Researcher: How does a minibinder hold on to a surface that mixes charged side chains, which water competes for, with small alanines and a loop of glycine and proline? That is the problem at this site on a transcriptional regulator.

The target is: MSDASDNKSYDWDLIERLLHEVQNSADKAFAPRKYAEEHAAAKAAEGESAGNLDTLKSQAADLEALLLKRGFIESRPEEEGGNGENFVLTPRGSRLLAMIDSGIPGDTGPRQALDNLADPLDPEKFDSIASQPQTSPGAI

The starting binder is: MSPLQREVIKHVMRKWKYHREIAYFTIRDYFTPEQLEEFLKNNKNYPEEFREFLRELLERLRQ

Computed backbone of the complex, before any changes:
Amino acid sequence: MSDASDNKSYDWDLIERLLHEVQNSADKAFAPRKYAEEHAAAKAAEGESAGNLDTLKSQAADLEALLLKRGFIESRPEEEGGNGENFVLTPRGSRLLAMIDSGIPGDTGPRQALDNLADPLDPEKFDSIASQPQTSPGAI
Amino acid sequence: MSPLQREVIKHVMRKWKYHREIAYFTIRDYFTPEQLEEFLKNNKNYPEEFREFLRELLERLRQ
């Protein structure tokens, strides 16, 4: 309880990649462990550590479950190519992606606003901050 | 390579698969063709797909 409220530190680069892959997953199974490998390779190319790869793969799978449970993504309807393992972004998920996927190199403002929350992926807290002008980078 | 150019590469790494034209224009705005070619020579540790994307951009820049 108390340890969760002060230490919810999310890897926004990983979450951004996952949300982009949801947008691109209309005809394929969502593969968070593969996306974790790509995330780790990008970090390594920059001379940064992404940590243990197996841990990162587990984190990506846990994020898929979290994003689904908390209404950022949802199963793709079968009539739209749903296969039980692919998703679409909800309006909440699209808003999250727009906030963390800044078009300006080096811009961390919206991510910092999220990081000031106890849990920025709590649906109520996220919806509240996402409605504020300084954290809303515009419609998409 | 300047610190800003390093940030641009990091930015483009996140975007290139999903926003290819934005990635192209971002690279064009911060790198000359010669600087991009030098980056490719000196940075072979990047994912090959990304390096292939940058080679395509380099060809576009030289047209």
């Amino acid at each position: 309880m108390s340890d969760a409220s002060d230490n919810k530190s999310y890897d926004w680069d990983l979450i951004e990649r996952l949300l982009h892959e949801v947008q691109n997953s209309a005809d394929k199974a969502f593969a968070p462990r593969k996306y974790a490998e790509e995330h780790a390779a990008a970090k390594a190319a920059e001379g940064e550590s992404a940590g243990n790869l197996d841990t990162l793969k587990s984190q990506a799978a846990d994020l898929e479950a979290l994003l689904l449970k908390r209404g950022f993504i949802e199963s793709r309807p079968e009539e739209e190519g749903g296969n039980g393992e692919n998703f679409v972004l909800t309006p909440r998920g699209s808003r999250l992606l727009a906030m963390i996927d800044s078009g300006i190199p080096g811009d961390t403002g919206p991510r910092q606003a999220l990081d000031n929350l106890a849990d920025p992926l709590d649906p109520e807290k996220f919806d509240s901050i996402a409605s504020q002008p300084q954290t809303s980078p515009g419609a998409i | 390579m300047s610190p800003l150019q390093r940030e641009v590469i990091k930015h483009v790494m996140r975007k290139w698969k999903y926003h290819r034209e934005i990635a192209y224009f971002t690279i064009r705005d911060y790198f000359t063709p010669e600087q991009l070619e030098e980056f490719l020579k000196n940075n072979k540790n990047y994912p090959e797909e990304f390096r292939e994307f940058l080679r395509e951009l380099l060809e576009r820049l030289r047209q």

Modeller: It starts by laying its first helix against the target's helices and loop, with a later loop of its own alongside. All structures and binding effects here are computed, not measured, and may be mistaken.

Researcher: Assume the binder takes E7L and M13L. Is binding predicted to drop?

Modeller: No, it's predicted to rise sharply. Both sit in the first helix. Leucine 13 keeps methionine's packing against target A42 and adds target E46, while position 7 merely shifts from grazing target G106 to grazing P105. Binder K15 also gains packing against target D101. Better nonpolar fit and one less acid near an acidic surface may both help. This variant becomes the incumbent, the design that substitutions build on and are compared with.

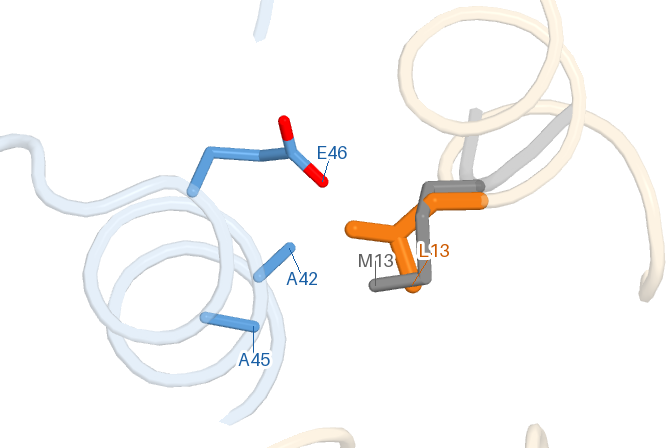
M13L beside target A42, A45 and E46, with the old side chain gray, the new one orange and target residues blue. Dashes in these pictures mark polar contacts in a single prediction; some don't hold up in repeat predictions, and the text doesn't count them.

Researcher: True or false: I22R would favor binding.

Modeller: True, in the prediction. Isoleucine, in the second helix, has no lasting contact, whereas arginine reaches target G103. That reach seems to outweigh binder K15 losing its packing against target D101 and nearing the positive target R111. I22R joins the incumbent.

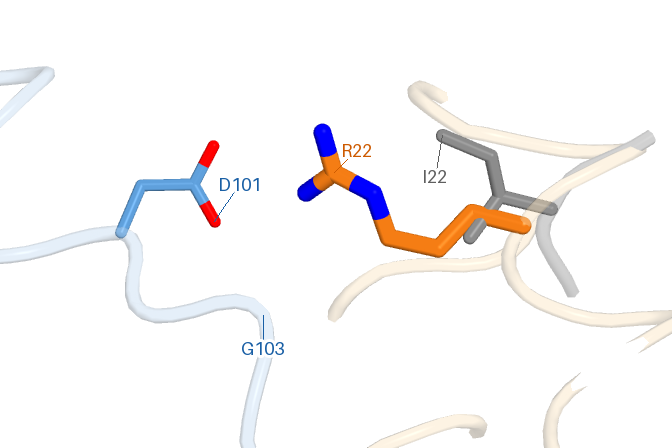
I22R with target D101 and G103.

Researcher: Would L13D disrupt binding?

Modeller: Yes, predicted binding suffers badly. Leucine's packing against target A42 and E46 disappears, and aspartate puts a negative charge near that same glutamate. Lost packing and repulsion probably compound each other, so leucine stays.

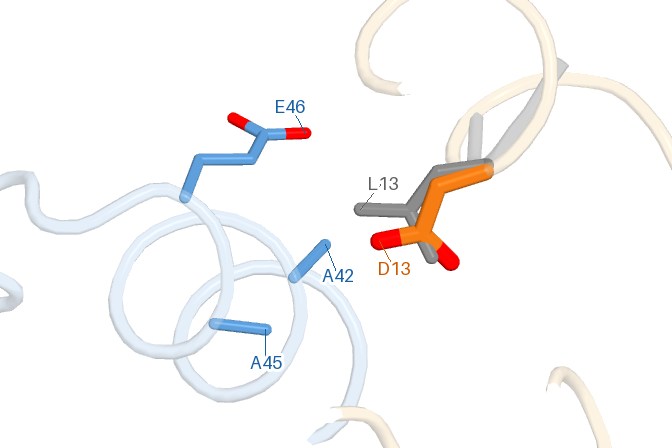
L13D with target A42, A45 and E46.

Researcher: Suppose H11E is introduced. Is binding expected to fall?

Modeller: Yes, steeply. This first-helix histidine rests against target G103 and P105, and glutamate keeps only the proline contact. A flat, largely neutral ring probably suits that loop better than a carboxylate, which is costly to take out of water. Histidine stays.

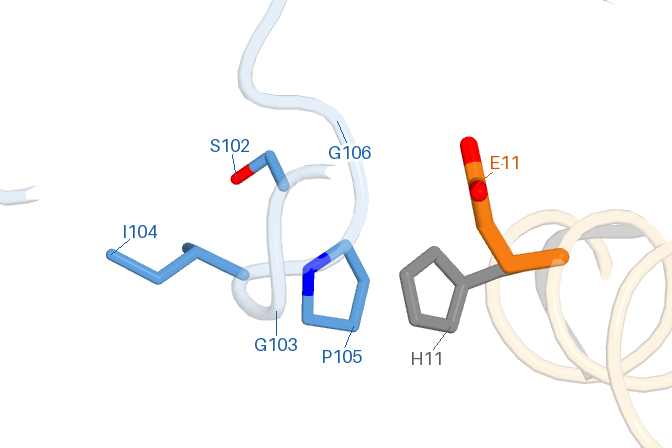
H11E with the target loop from S102 to G106.

Researcher: True or false: V8I, H19N and R22E together would improve on the incumbent.

Modeller: False; they're predicted to weaken binding greatly. Binder V8 lies against target P105, H19 in the loop after the first helix touches target H20 and hydrogen-bonds to target D101, and R22 meets target G103. None of the replacements holds a stable contact. The blame can't be divided, and none is kept.

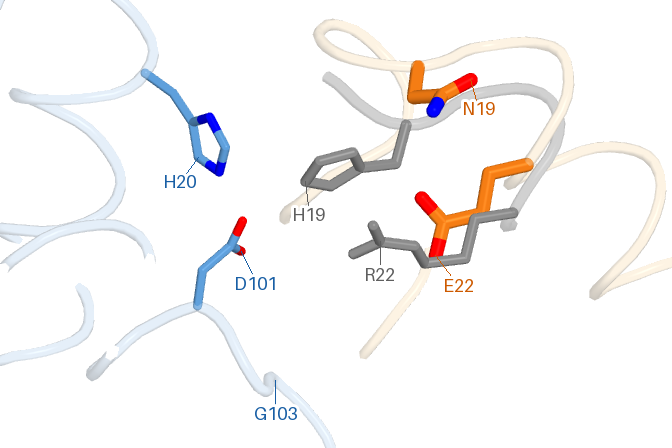
H19N and R22E with target H20, D101 and G103.

Researcher: Would Y18I, H19R and R22Y disrupt binding?

Modeller: Yes, severely, by prediction. Binder Y18, at the end of the first helix, lies against target H20 and E21 and hydrogen-bonds to the latter. Isoleucine has neither ring nor hydroxyl, which may matter, but the residues facing target D101 and G103 change too. The variant can't be placed reliably, so its contacts are unknown, and the incumbent stands.

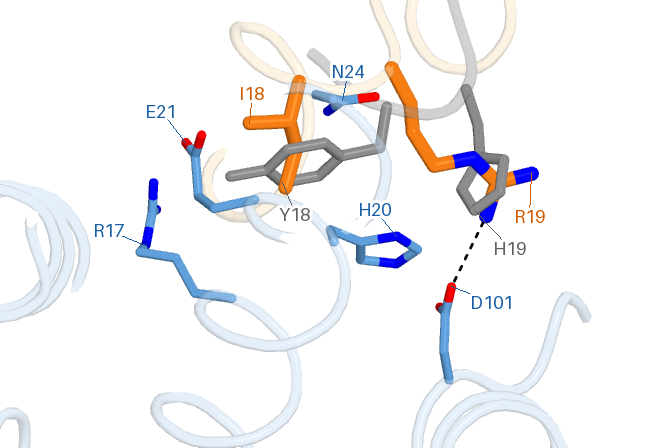
Y18I and H19R with target R17, H20, E21, N24 and D101.

Researcher: Assume H19R comes with Y46A. Does predicted binding drop?

Modeller: Yes, a long way. Arginine 19 forms a salt bridge with target D101 but gives up histidine's packing against target H20. In the binder's later loop, Y46 covers target A45 and E46 and hydrogen-bonds to that glutamate, while alanine only brushes A45. Binder N45 also loses its bond to the backbone of target A45, though binder L13 gains contact there. The gains apparently can't cover the losses, and both substitutions are dropped.

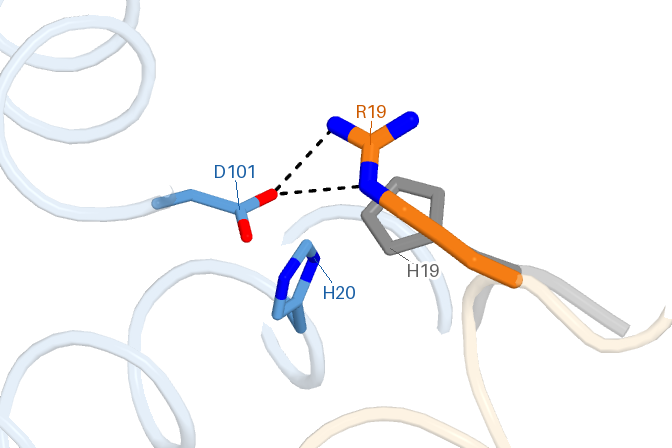
H19R with target H20 and D101.

Researcher: True or false: L13D with K15R would favor binding.

Modeller: False; modelled binding is far weaker, with no dependable bound arrangement. Binder K15, in the first helix, pairs with target E16 and D101. Arginine preserves its charge, but L13D is already very damaging alone, so this says little about K15R. Neither is kept.

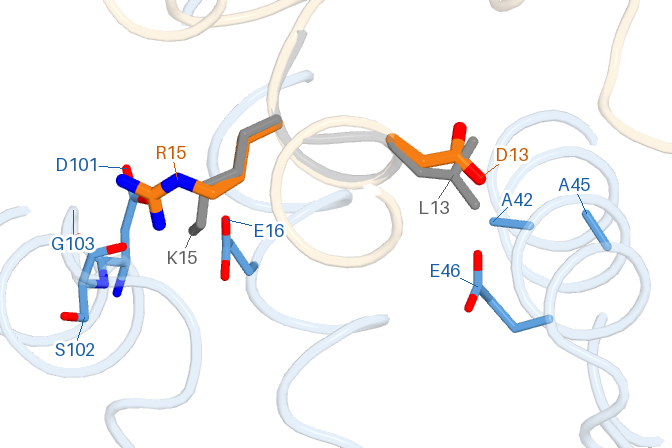
K15R and L13D overlaid on the earlier design's pose, near target E16, A42, E46 and D101.

Researcher: Would I9K and R14Q interfere with binding?

Modeller: Yes, the predicted loss is large. In the first helix, I9 only skims target E46, while R14 lies against target D13 and forms salt bridges with it and target E48. Neutral glutamine can't form salt bridges, a plausible cause, but the variant's placement is uncertain and I9K may contribute. The incumbent remains.

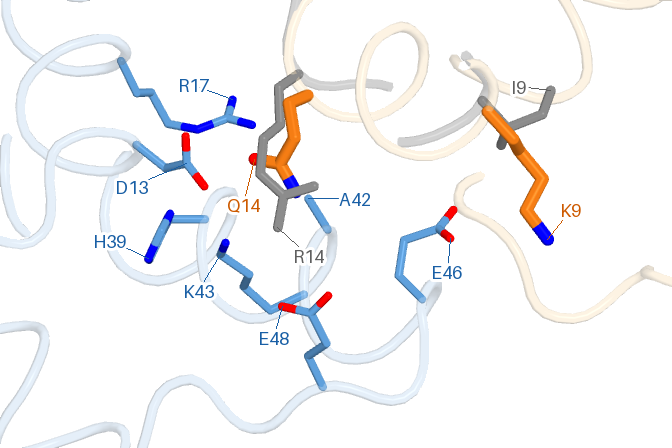
R14Q and I9K with target residues including D13, E46 and E48.

Researcher: Suppose L7F, K15H and Y18H go in. Is binding predicted to fall?

Modeller: Yes, heavily, and no trustworthy pose emerges. Binder L7 has little contact to lose at target P105. Histidine, however, is shorter than lysine and mostly uncharged, so it would probably serve target E16 and D101 poorly, and it may not match tyrosine's reach to target E21. All three are discarded.

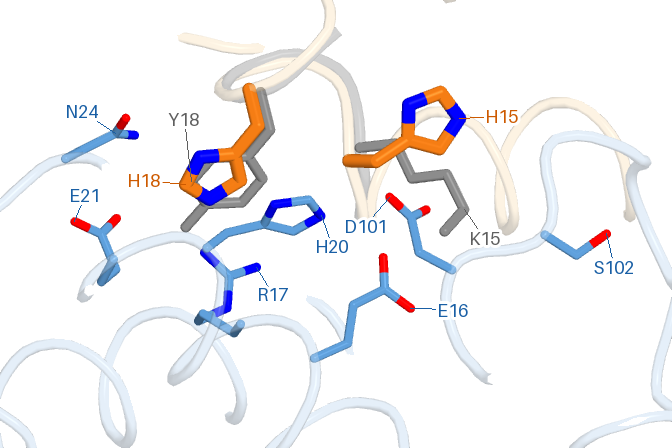
Y18H and K15H overlaid on the earlier design's pose, near target E16, H20, E21 and D101.

Researcher: True or false: N45H would favor binding.

Modeller: False; predicted binding is about level. Histidine preserves this loop residue's hydrogen bond to the backbone of target A45 and adds packing there, while binder R14 comes near the like-charged target R17. Keeping the bond may explain the tolerance. Without a clear gain, the incumbent stays.

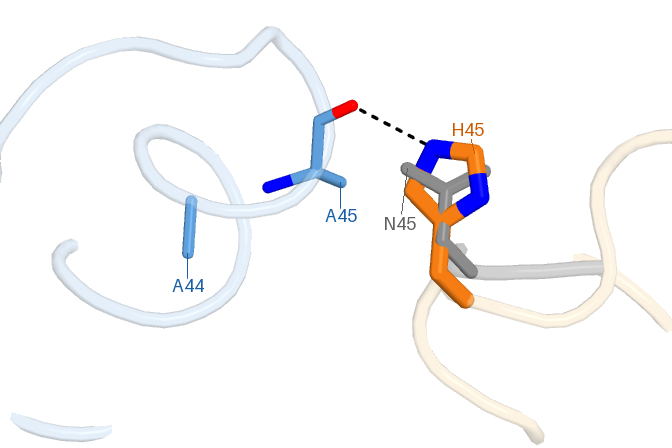
N45H with target A44 and A45.

Researcher: Would K10Y, R22E and Y46A disrupt binding?

Modeller: Yes, strongly, according to the prediction. Binder K10, in the first helix, lies along target E46 and pairs with target E48. The variant removes that charge, reverses the one beside target G103, and strips the ring from target A45 and E46. Any of these could hurt, and the pose is too uncertain to say more. None carries forward.

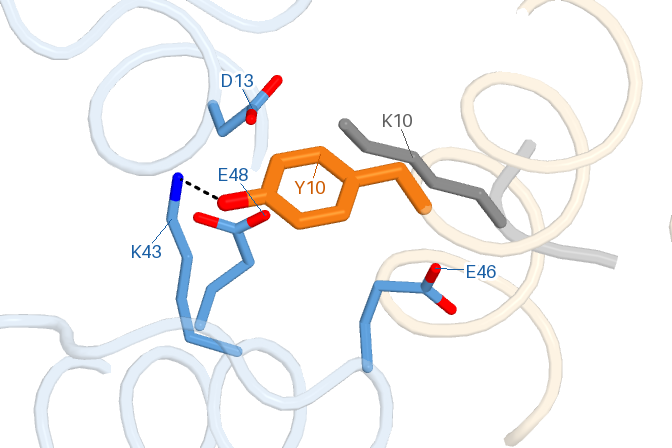
K10Y with target D13, K43, E46 and E48.

Researcher: Assume R14E and Y18F are introduced. Is binding expected to drop?

Modeller: Yes, by a wide margin. Glutamate would face arginine's former partners, target D13 and E48, with their own charge, and phenylalanine lacks the hydroxyl for bonding to target E21. Both explanations are inferences, since no convincing complex forms in the model. The incumbent holds.

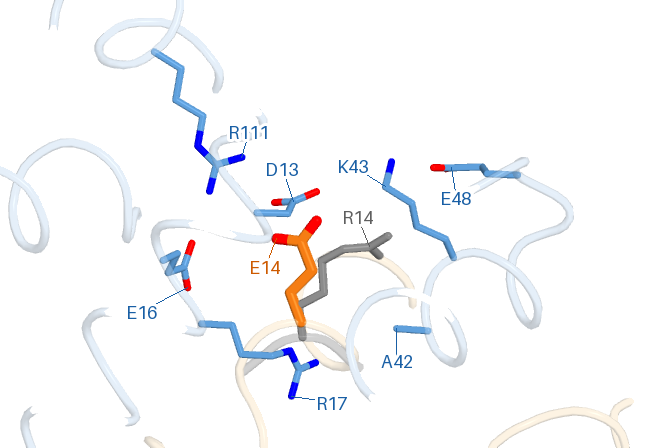
R14E overlaid on the earlier design's pose, near target D13, E16, R17 and E48.

Researcher: True or false: L7F, Y18G and N45I would strengthen binding.

Modeller: False; computed binding is much poorer, and the pose is unresolved. Glycine removes the ring lying against target H20 and E21 and may loosen the helix. Isoleucine's side chain can't hydrogen-bond to the backbone of target A45, and phenylalanine adds bulk near target P105. Their effects can't be separated, and all are set aside.

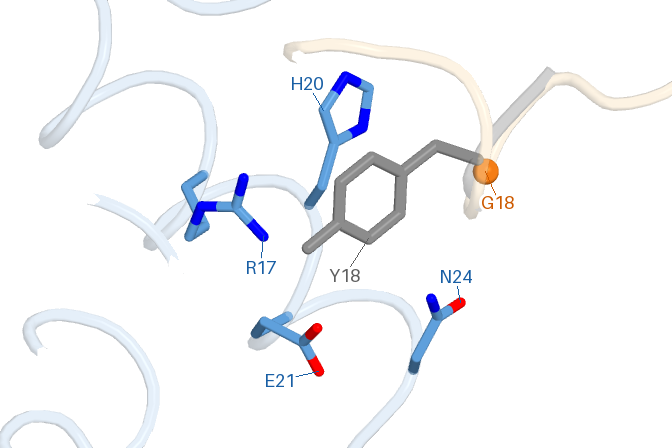
Y18G overlaid on the earlier design's pose, near target R17, H20, E21 and N24.

Researcher: Would V8A, K10R and N45Q disrupt binding?

Modeller: No, they're predicted to enhance it. Alanine 8 touches target P105 more lightly than valine. Arginine 10 retains the salt bridge to target E48 but loses packing against target E46. Glutamine 45 trades the backbone hydrogen bond at target A45 for packing. These contacts don't readily explain the gain, but all three substitutions enter the incumbent.

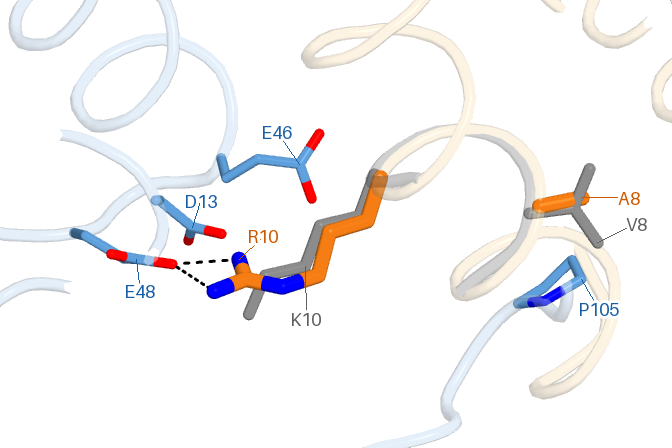
K10R and V8A with target D13, E46, E48 and P105.

Researcher: Suppose L7F and Y46M are added. Does predicted binding fall?

Modeller: Yes, sharply. Phenylalanine 7 adds target P105 to leucine's contact with target G106. Methionine 46 keeps target A45 but loses tyrosine's packing and hydrogen bond with target E46, which binder R10 and R14 now engage. Binder K15 loses a bond to the backbone of target S102, and binder Q45 its packing against target A45. Losing tyrosine is a plausible cause, though L7F isn't cleared. Neither is retained.

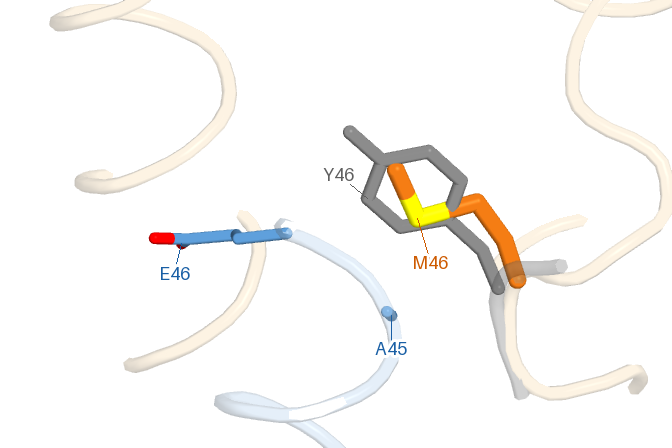
Y46M with target A45 and E46.

Researcher: True or false: L13D, K15A and Y30F would favor binding.

Modeller: False; a large loss is predicted, without a credible pose. L13D could suffice to explain it. Alanine also removes the charge pairing with target E16 and D101. Binder Y30, in the second helix, rests on target P105, and the value of its hydroxyl can't be read here. The incumbent is unchanged.

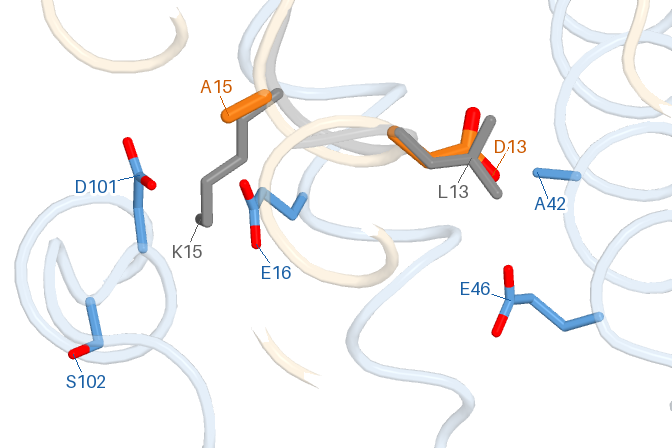
K15A and L13D overlaid on the earlier design's pose, near target E16, A42, E46, D101 and S102.

Researcher: Would R10N and K15Q disturb binding?

Modeller: Yes, expected binding is far weaker. Binder R10 pairs with target E48, and K15 with target E16 and D101. Neutral amides can hydrogen-bond but can't replace salt bridges, so lost attraction is the likely reason, although the new contacts can't be established. Both are rejected.

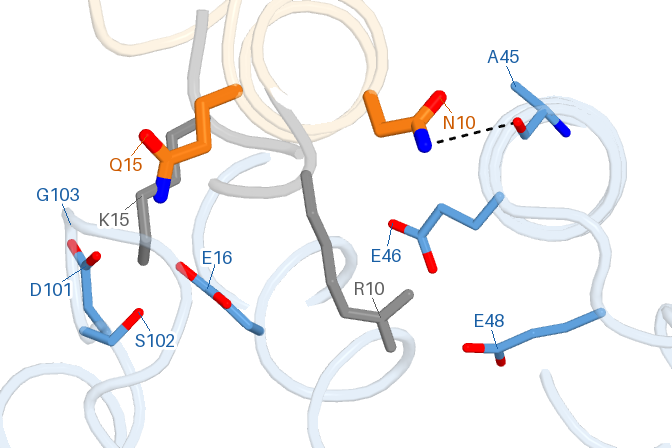
K15Q and R10N with target residues including E16, E48, D101 and S102.

Researcher: Which design comes out best overall?

Modeller: The one carrying E7L, V8A, K10R, M13L, I22R and N45Q. It is predicted to bind far better than the start, with a confidently modelled interface.

Its sequence is: MSPLQRLAIRHVLRKWKYHRERAYFTIRDYFTPEQLEEFLKNNKQYPEEFREFLRELLERLRQ

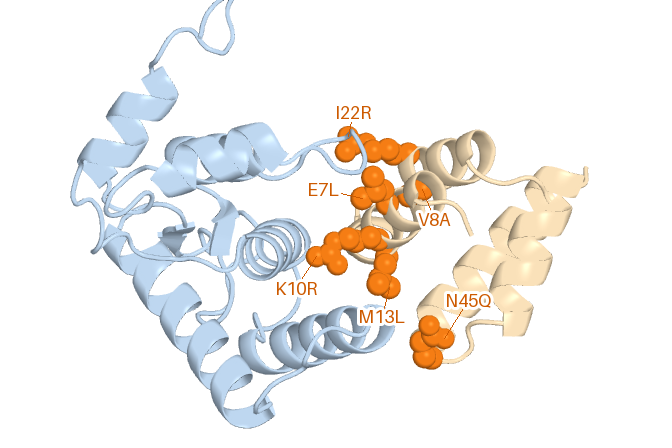
The whole final complex, with the target pale blue, the binder pale orange and side chains that differ from the start as orange spheres.

Researcher: What does this target want from a binder?

Modeller: The predictions favor long, positive side chains facing its acids: binder R10 and R14 toward target E48, R14 also toward target D13, and K15 toward target E16 and D101. Binder R22 reaches target G103 and, in the final design, also pairs with target D101.

They also favor close packing, with leucine at binder position 13 against target A42 and E46, and histidine at 11 against the target loop. Rings that both pack and hydrogen-bond appear useful at binder Y18, H19 and Y46, facing target E21, D101 and E46 respectively. Binder position 45 accepts several polar side chains.

The clearest things to avoid are acids at binder positions 11 and 13. The predictions also disfavor neutralizing or reversing the positive charges and removing those rings, though that evidence comes from combined substitutions.